Substitutions in a minibinder against a flavin reductase-like protein

The target was a bacterial flavin reductase-like domain-containing protein.

Target sequence: MSFKKINVDEIVLNPFKAIGKDWLLISALNRDKVNTMTASWGGIGVIWNKNIVTVYIRPQRYTREFVDASDHFTLTFFEGYKKELGVLGSKSGRDVNKIDEVGFDVEMVDNQPTFKQGKMTFVCKKLYKGKITPEGFIDDKLDNNYYPEKDYHYVYIGEIENAYVNEKD

Starting binder sequence: GIKELLEELQAETNVKKRYAILDELLQKLLESDDEEDIKIVEEVIKFMMNPLNEGDPKYKELRETLVEVIYKFYENQ

Computed backbone of the complex, before any changes:
């Protein structure tokens, strides 16, 4: 299996399943080092006449440093691999090489990291960095429930420059 | 039971009480013989990905226990 480029208009996925149930990896480079984190939150949409993703990263996550340091990041979508994604979401890359621990194989597309085990990859150019702020909550229970430590997510919007699928020939 | 603990965890907003519920839930999952509890393991993974502070020593301990639960449930397919 290898990643094959597809037209963004050919992307067929339900983001509620692909992100919320199947999860994804957010990955970026800092120099030659790859780091990744599992996410079950995110968005796919259109703004500024661009096809975009929205990713949410808490300030203390190691991967946030990598996303800040790069012009690009990737999203890798999976079918299965819940064990590996669970471990990748539960450990920090600061302390261990968690990619090697789960046996995932890094592959480069457009000089950006993805994984041979992934089903689909979006290569994203970072366009905007914002932050969820306490002043923005209309439903105050969300602030209380998800940010008791006041570690509000950074919000990154990236343009999907290229999309790739891993297809069995 | 395990299902009630998950429901309590999801409804609780006090951080210390969340840690206590989560600790009990994870211990019961380590002892579980019910393969269907894998669905609860997935909900716990999602919960621990998003709402808990990575820097708290108690959270680190709970993450380590969660990894043990993950290996238990997924090694048996």
């Amino acid at each position: 299996m290898s990643f094959k480029k597809i037209n963004v208009d050919e992307i067929v996925l339900n983001p509620f399943k692909a992100i919320g149930k199947d999860w994804l990896l957010i990955s970026a480079l800092n120099r030659d080092k790859v780091n990744t984190m599992t996410a079950s939150w995110g968005g796919i949409g259109v703004i500024w006449n661009k096809n975009i993703v929205t990713v949410y990263i808490r300030p203390q996550r190691y991967t946030r440093e990598f996303v800040d340091a790069s012009d690009h990041f990737t999203l890798t979508f999976f079918e299965g691999y819940k064990k590996e994604l669970g471990v990748l979401g539960s450990k920090s890359g600061r302390d261990v090489n968690k990619i090697d621990e789960v046996g995932f194989d890094v592959e480069m597309v457009d000089n950006q990291p993805t994984f041979k085990q992934g089903k689909m990859t979006f290569v994203c150019k970072k366009l905007y960095k914002g932050k969820i702020t306490p002043e923005g909550f209309i439903d105050d229970k969300l602030d209380n429930n998800y940010y008791p430590e006041k570690d509000y997510h950074y919000v990154y919007i990236g343009e999907i420059e290229n999309a790739y699928v891993n297809e069995k020939d | 039971g395990i299902k009630e603990l998950l429901e309590e965890l999801q409804a609780e907003t006090n951080v210390k009480k969340r840690y206590a519920i989560l600790d009990e839930l994870l211990q019961k999952l380590l002892e579980s013989d019910d393969e269907e509890d894998i669905k609860i393991v997935e909900e716990v993974i999602k919960f621990m990905m998003n709402p808990l502070n990575e820097g708290d020593p108690k959270y680190k301990e709970l993450r380590e226990t969660l990894v043990e639960v993950i290996y238990k449930f997924y090694e048996n397919q």

All structures and changes in binding described here were computed, not measured.

The first variant carried Pro51→Val in the binder's third helix, and the modelled interaction became much stronger. Proline had only grazed the target's Arg58, whereas valine rested against the target's Tyr146. Nearby, binder Asn53 gained a hydrogen bond to target Gln60. A branched hydrophobic side chain suits an aromatic neighbour, and removing proline may also have freed the backbone to settle. This variant became the parent sequence, the basis for further substitutions and comparisons.

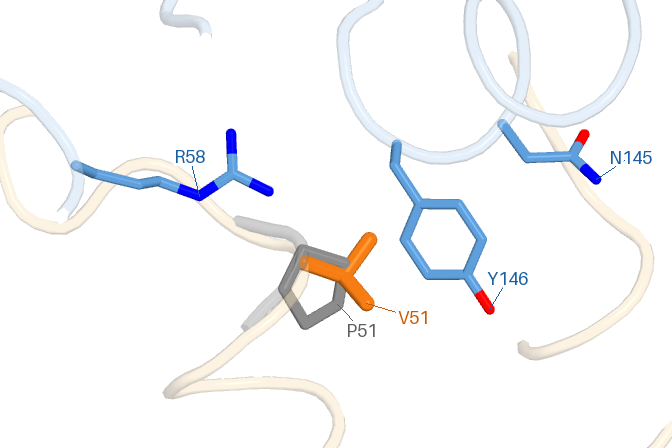
Pro51→Val beside target Arg58, Asn145 and Tyr146, with the old side chain gray, the new one orange and target residues blue. Only one of the repeated predictions is pictured each time, with dashes for its possible hydrogen bonds; a bond that most other predictions lack is treated as absent in the text.

Combining Val15→Tyr and Arg18→Asn in helix 2 with Tyr59→Ser in helix 4 was predicted to diminish binding. Tyr15 kept valine's contact with target Glu149 but lost Pro148, and the shorter Asn18 lacked arginine's hydrogen bond to the backbone of target Asn145. Ser59 gave up a marginal contact. The looser hold of helix 2 was a plausible cause, although no substitution was tested separately. The parent sequence was kept.

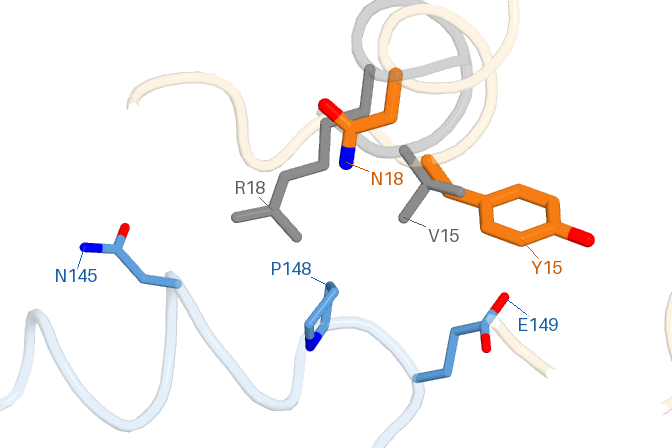
Val15→Tyr and Arg18→Asn with target Asn145, Pro148 and Glu149.

With Met49→Val, Asn50→Ile and Leu52→Val, at the end of helix 3 and just beyond it, computed binding went down sharply. Methionine had stretched across the target's Thr38, Ala39, Ser40 and Gly89; of these, valine reached only Gly89, though its backbone bonded to target Arg61. Isoleucine preserved asparagine's contacts with target Trp41 and Arg58 but lost the hydrogen bond to Ser40. Position 52 made no lasting contact either way, so the losses around Ser40 offered the likeliest explanation.

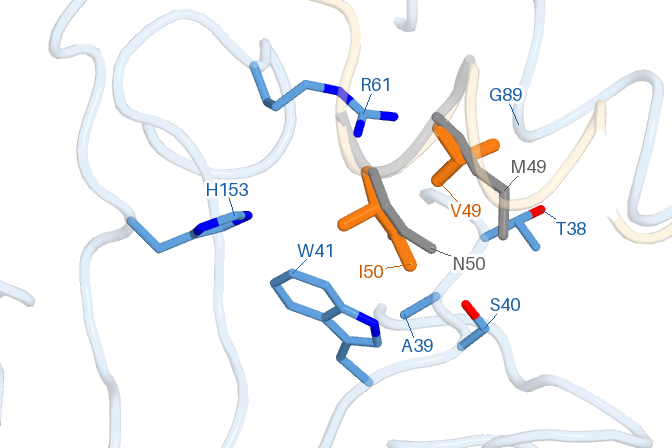
Met49→Val and Asn50→Ile with target Thr38, Ala39, Ser40, Trp41, Arg61 and Gly89.

The next variant, Glu35→Pro with Tyr59→Asp and Tyr71→Lys, left predicted affinity about the same and was not carried forward. None of the new residues engaged the target steadily. Positions 35 and 59 had offered little or no contact before, but Tyr71 had lain against target Lys83 and Val87. That packing was apparently dispensable, or was offset by new hydrogen bonds from binder Leu52 and Arg63.

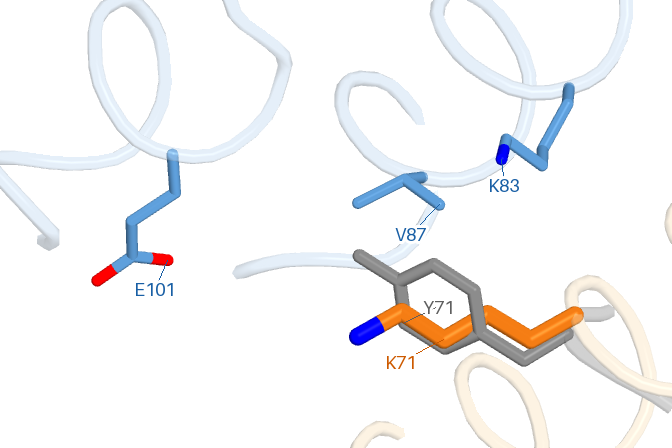
Tyr71→Lys with target Lys83, Val87 and Glu101.

Glu75→Arg, near the end of helix 4, made no appreciable difference to computed binding. Glutamate had only brushed the target's Lys83, and arginine found no stable partner. Tolerance of a charge reversal suggested a position outside the working interface.

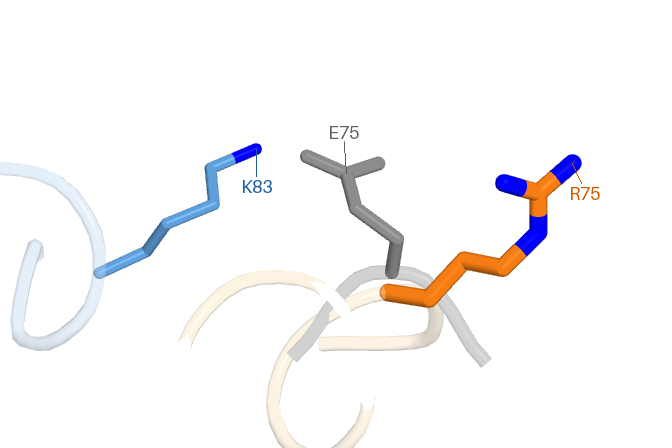
Glu75→Arg with target Lys83.

After Arg63→Ser, also in helix 4, the modelled interaction was about as strong as before. Arginine had skimmed target Ser90, Lys91, Ser92 and Asp95, while serine skimmed only Ser90. Such glancing contacts probably contributed little, and the parent sequence stayed as it was.

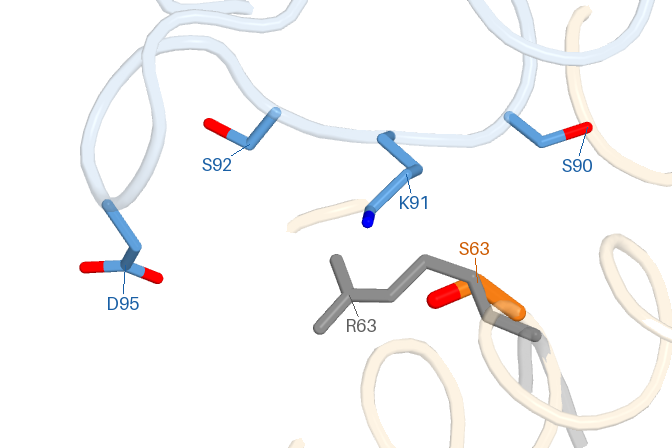
Arg63→Ser with target Ser90, Lys91, Ser92 and Asp95.

The single substitution Asn50→Leu was expected to reduce affinity. Leucine still lay against target Trp41 and kept the backbone hydrogen bond to Arg58, but its side chain could not bond to Ser40. Binder Met49 also withdrew from target Ala39 and Ser40, and binder Asn53 lost a hydrogen bond to target Glu149. Since leucine resembles asparagine in shape, the result pointed to a need for the polar amide, which isoleucine had also lacked.

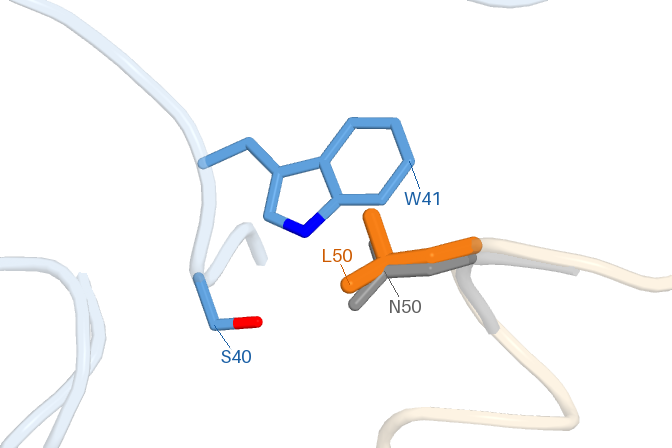
Asn50→Leu with target Ser40 and Trp41.

When Glu54→Gln and Asp56→Tyr, in the loop after helix 3, were joined by Tyr74→Gln in helix 4, the modelled interaction became much weaker. Position 54 traded a salt bridge with target Arg61 for contact with Tyr146, and Tyr56 merely grazed target Pro148. Gln74 retained target Lys83 but lost Lys82, both of which the tyrosine had covered. The whole binder shifted, loosening helix 3 from target Ala39 and Ser40. The effect could not be assigned to any one substitution.

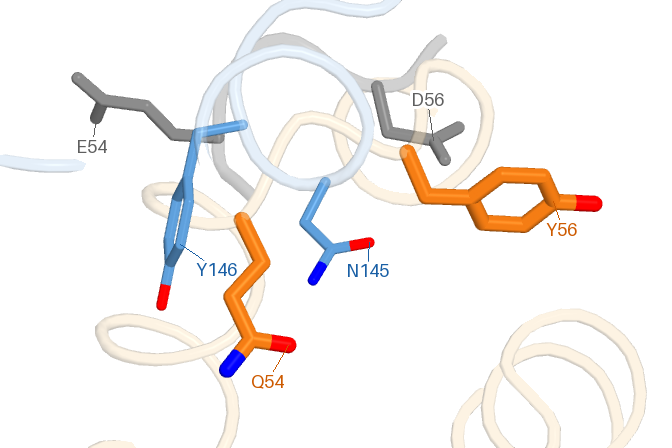
Glu54→Gln and Asp56→Tyr with target Asn145 and Tyr146, the old binder superimposed on the new pose.

Lys46→Gln, in helix 3, left computed binding essentially level. Like lysine, glutamine sat against the target's Trp23 and Ser40, and it added hydrogen bonds to both. A new hydrogen bond need not bring a net gain, because polar groups give up bonds to water to form it. The substitution was not adopted on its own.

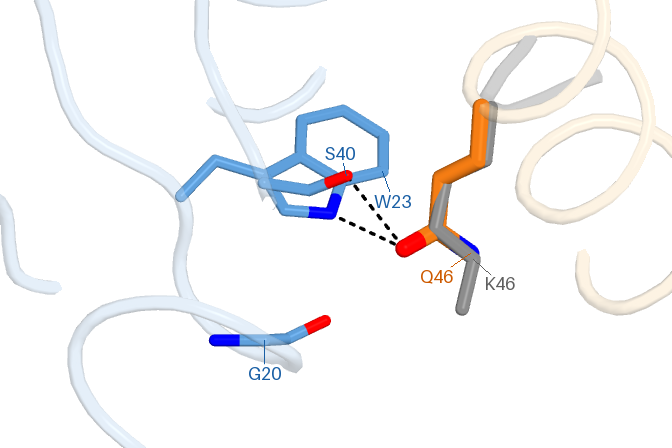
Lys46→Gln with target Gly20, Trp23 and Ser40.

Leu66→Thr, in helix 4, was predicted neither to boost nor to diminish binding. Both side chains lay at the edge of contact with target Ser90. Binder Met49 and Asn53 lost the same contacts as in the Asn50→Leu variant, here without a net penalty, which strengthened the inference that Asn50's own hydrogen bond mattered.

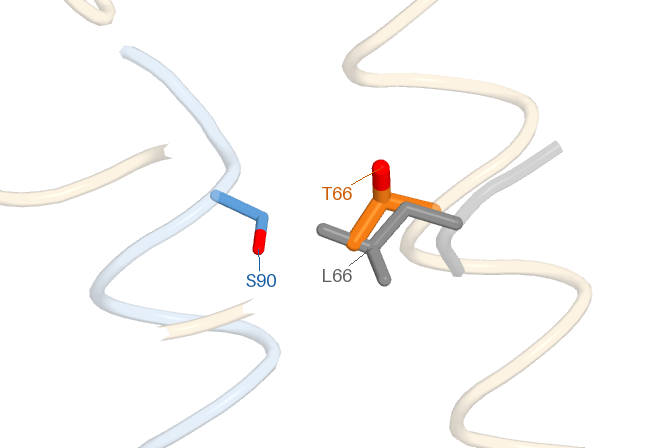
Leu66→Thr with target Ser90.

Together, Leu52→Pro, Tyr71→Leu and Glu75→Ala were expected to reduce affinity greatly. Pro52 acquired a contact with target Glu149, but its neighbour Val51 came away from target Tyr146. Leu71 kept target Lys83 while losing Val87, and Ala75 had no steady partner. Because positions 71 and 75 had tolerated other changes, the main suspect was proline, whose ring may have forced an unsuitable turn after helix 3. No variant isolated it.

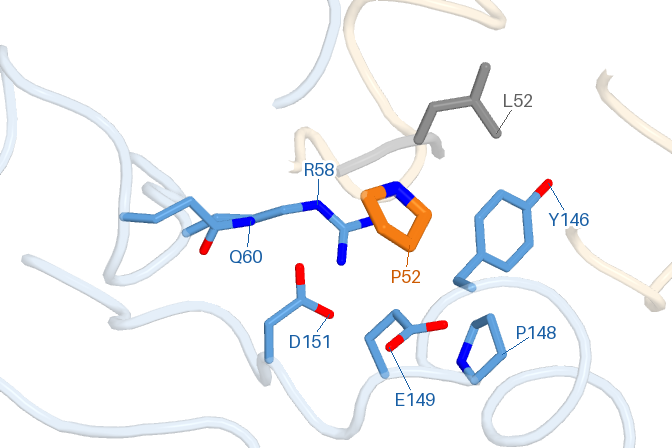
Leu52→Pro with target Arg58, Gln60, Tyr146, Pro148 and Glu149.

Lys46→Gln and Arg63→Ser were then combined with Gly55→Asp in the loop, and computed binding went up. Asp55 lay against target Gln60, where glycine had made no lasting contact. Gln46 stayed against target Trp23 and hydrogen-bonded to Ser40, while Ser63 remained peripheral. In addition, binder Glu54 bonded to the backbone of target Tyr62, and binder Val67 reached target Val87. The substitutions at 46 and 63 had each been neutral alone, so the gain presumably came from Asp55 or from the combination. All three entered the new parent sequence.

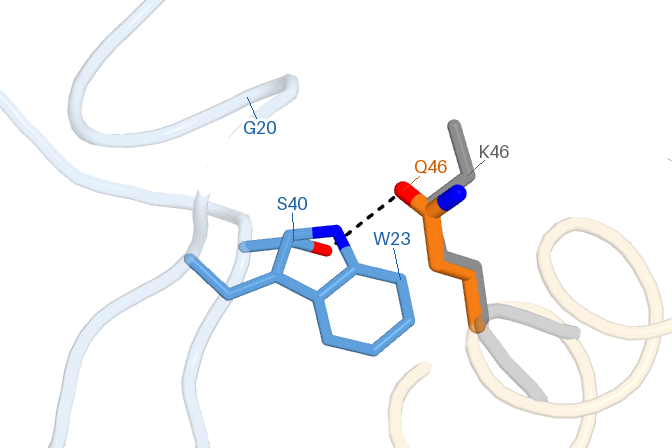
Lys46→Gln with target Gly20, Trp23 and Ser40.

Against this parent sequence, Asp56→His left predicted affinity about where it was. Aspartate had sat close to the target's Glu149, another negative charge, whereas histidine touched it only lightly. Removing the apparent repulsion brought no clear benefit, perhaps because water already screened the charges.

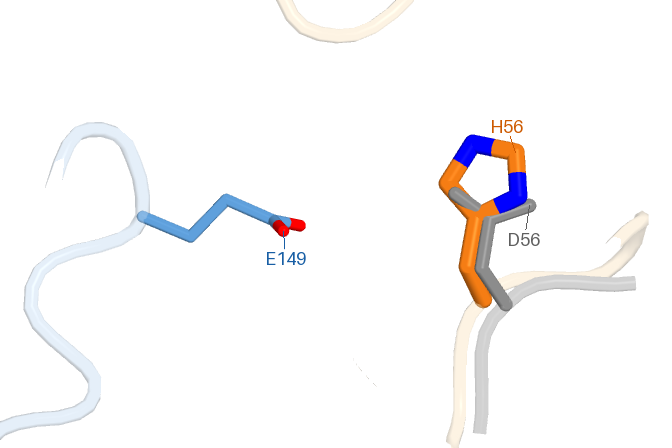
Asp56→His with target Glu149.

A variant bearing Met48→Phe, Glu54→Pro and Asp56→His showed little change in computed binding. Phe48 engaged target Arg61 only through its backbone, so the added ring supplied no interface packing. Pro54 lost glutamate's salt bridge to target Arg61 and hydrogen bond to Tyr62, but nestled against Gln60 and Arg61, which may have compensated. His56 again brushed target Glu149.

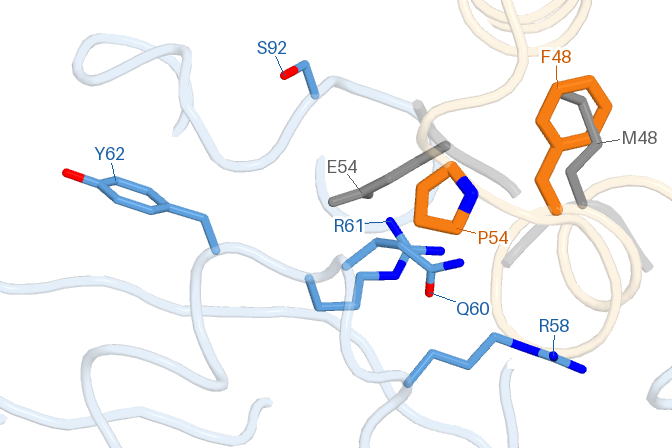
Glu54→Pro and Met48→Phe with target Arg58, Gln60, Arg61 and Tyr62.

With Ile45→Thr accompanying Glu54→Pro and Asp56→His instead, the modelled interaction held steady. The two loop residues behaved as before. In helix 3, threonine preserved isoleucine's contacts with target Trp23 and Gly86, suggesting that a smaller, more polar branched side chain could fill the same place.

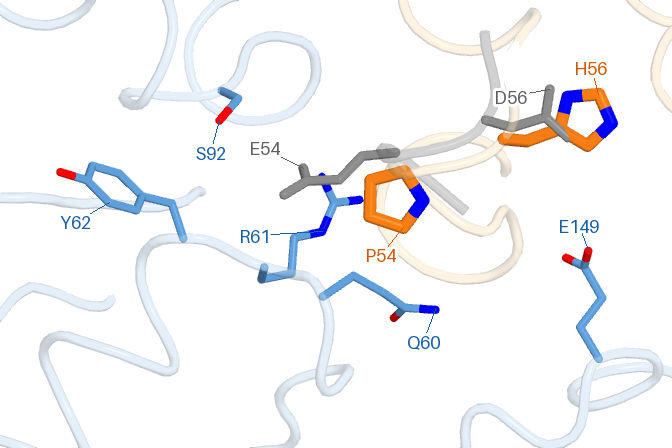
Glu54→Pro and Asp56→His with target Gln60, Arg61, Tyr62 and Glu149.

Glu54→Pro by itself was expected to leave affinity much the same, and the parent sequence was retained. Proline again exchanged polar bonds for packing against target Gln60 and Arg61, while binder Val51 gained a backbone hydrogen bond to target Arg58. The salt bridge thus appeared replaceable, and its loss alone was unlikely to explain the steep decline of the variant containing Glu54→Gln.

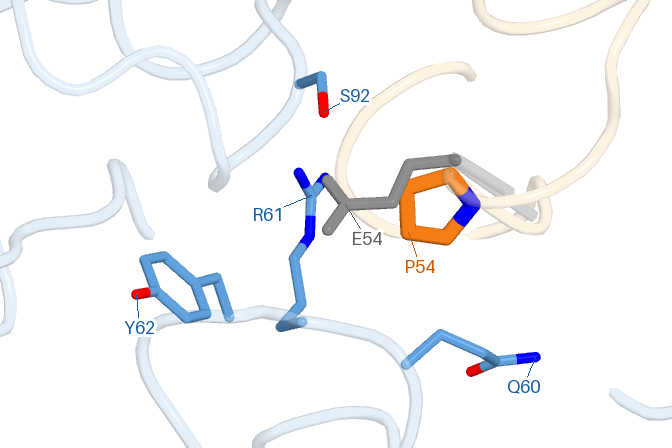
Glu54→Pro with target Gln60, Arg61, Tyr62 and Ser92.

The best design overall carried Lys46→Gln, Pro51→Val, Gly55→Asp and Arg63→Ser. It was predicted to bind much more strongly than the starting binder, and its interface was modelled with confidence.

Final binder sequence: GIKELLEELQAETNVKKRYAILDELLQKLLESDDEEDIKIVEEVIQFMMNVLNEDDPKYKELSETLVEVIYKFYENQ

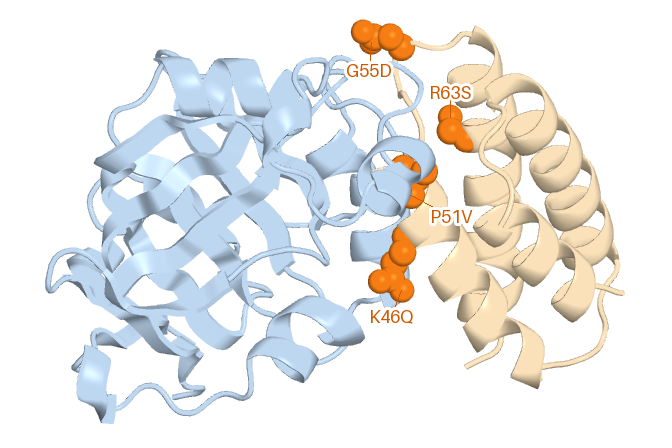
The whole complex, with the target pale blue, the binder pale orange and side chains that differ from the start as orange spheres.

The predictions favored a binder anchored by the end of helix 3. The clearest preferences were for a small hydrophobic residue, valine, at position 51 against target Tyr146, and for a polar amide at 50, bonded to target Ser40 beside Trp41. Evidence from combined substitutions also supported a long, flexible methionine at 49 across target Thr38 to Ser40, and aspartate at 55 against target Gln60, together with Gln46 and Ser63. On the flanks, binder Val15 met target Pro148, Arg18 reached the backbone of target Asn145, and Tyr74 covered target Lys82 and Lys83; all seemed worth keeping, though none was tested alone. Binder Glu42, Val67 and Ile70 also lined the interface but were never varied.

Positions 45, 54, 56, 66, 71 and 75 each tolerated at least one replacement. The predictions disfavored a purely hydrophobic side chain at 50 and, less certainly, shorter side chains at 18 and 49 or proline at 52. They also weighed heavily against the combination of Gln54, Tyr56 and Gln74, which moved the binder on its target.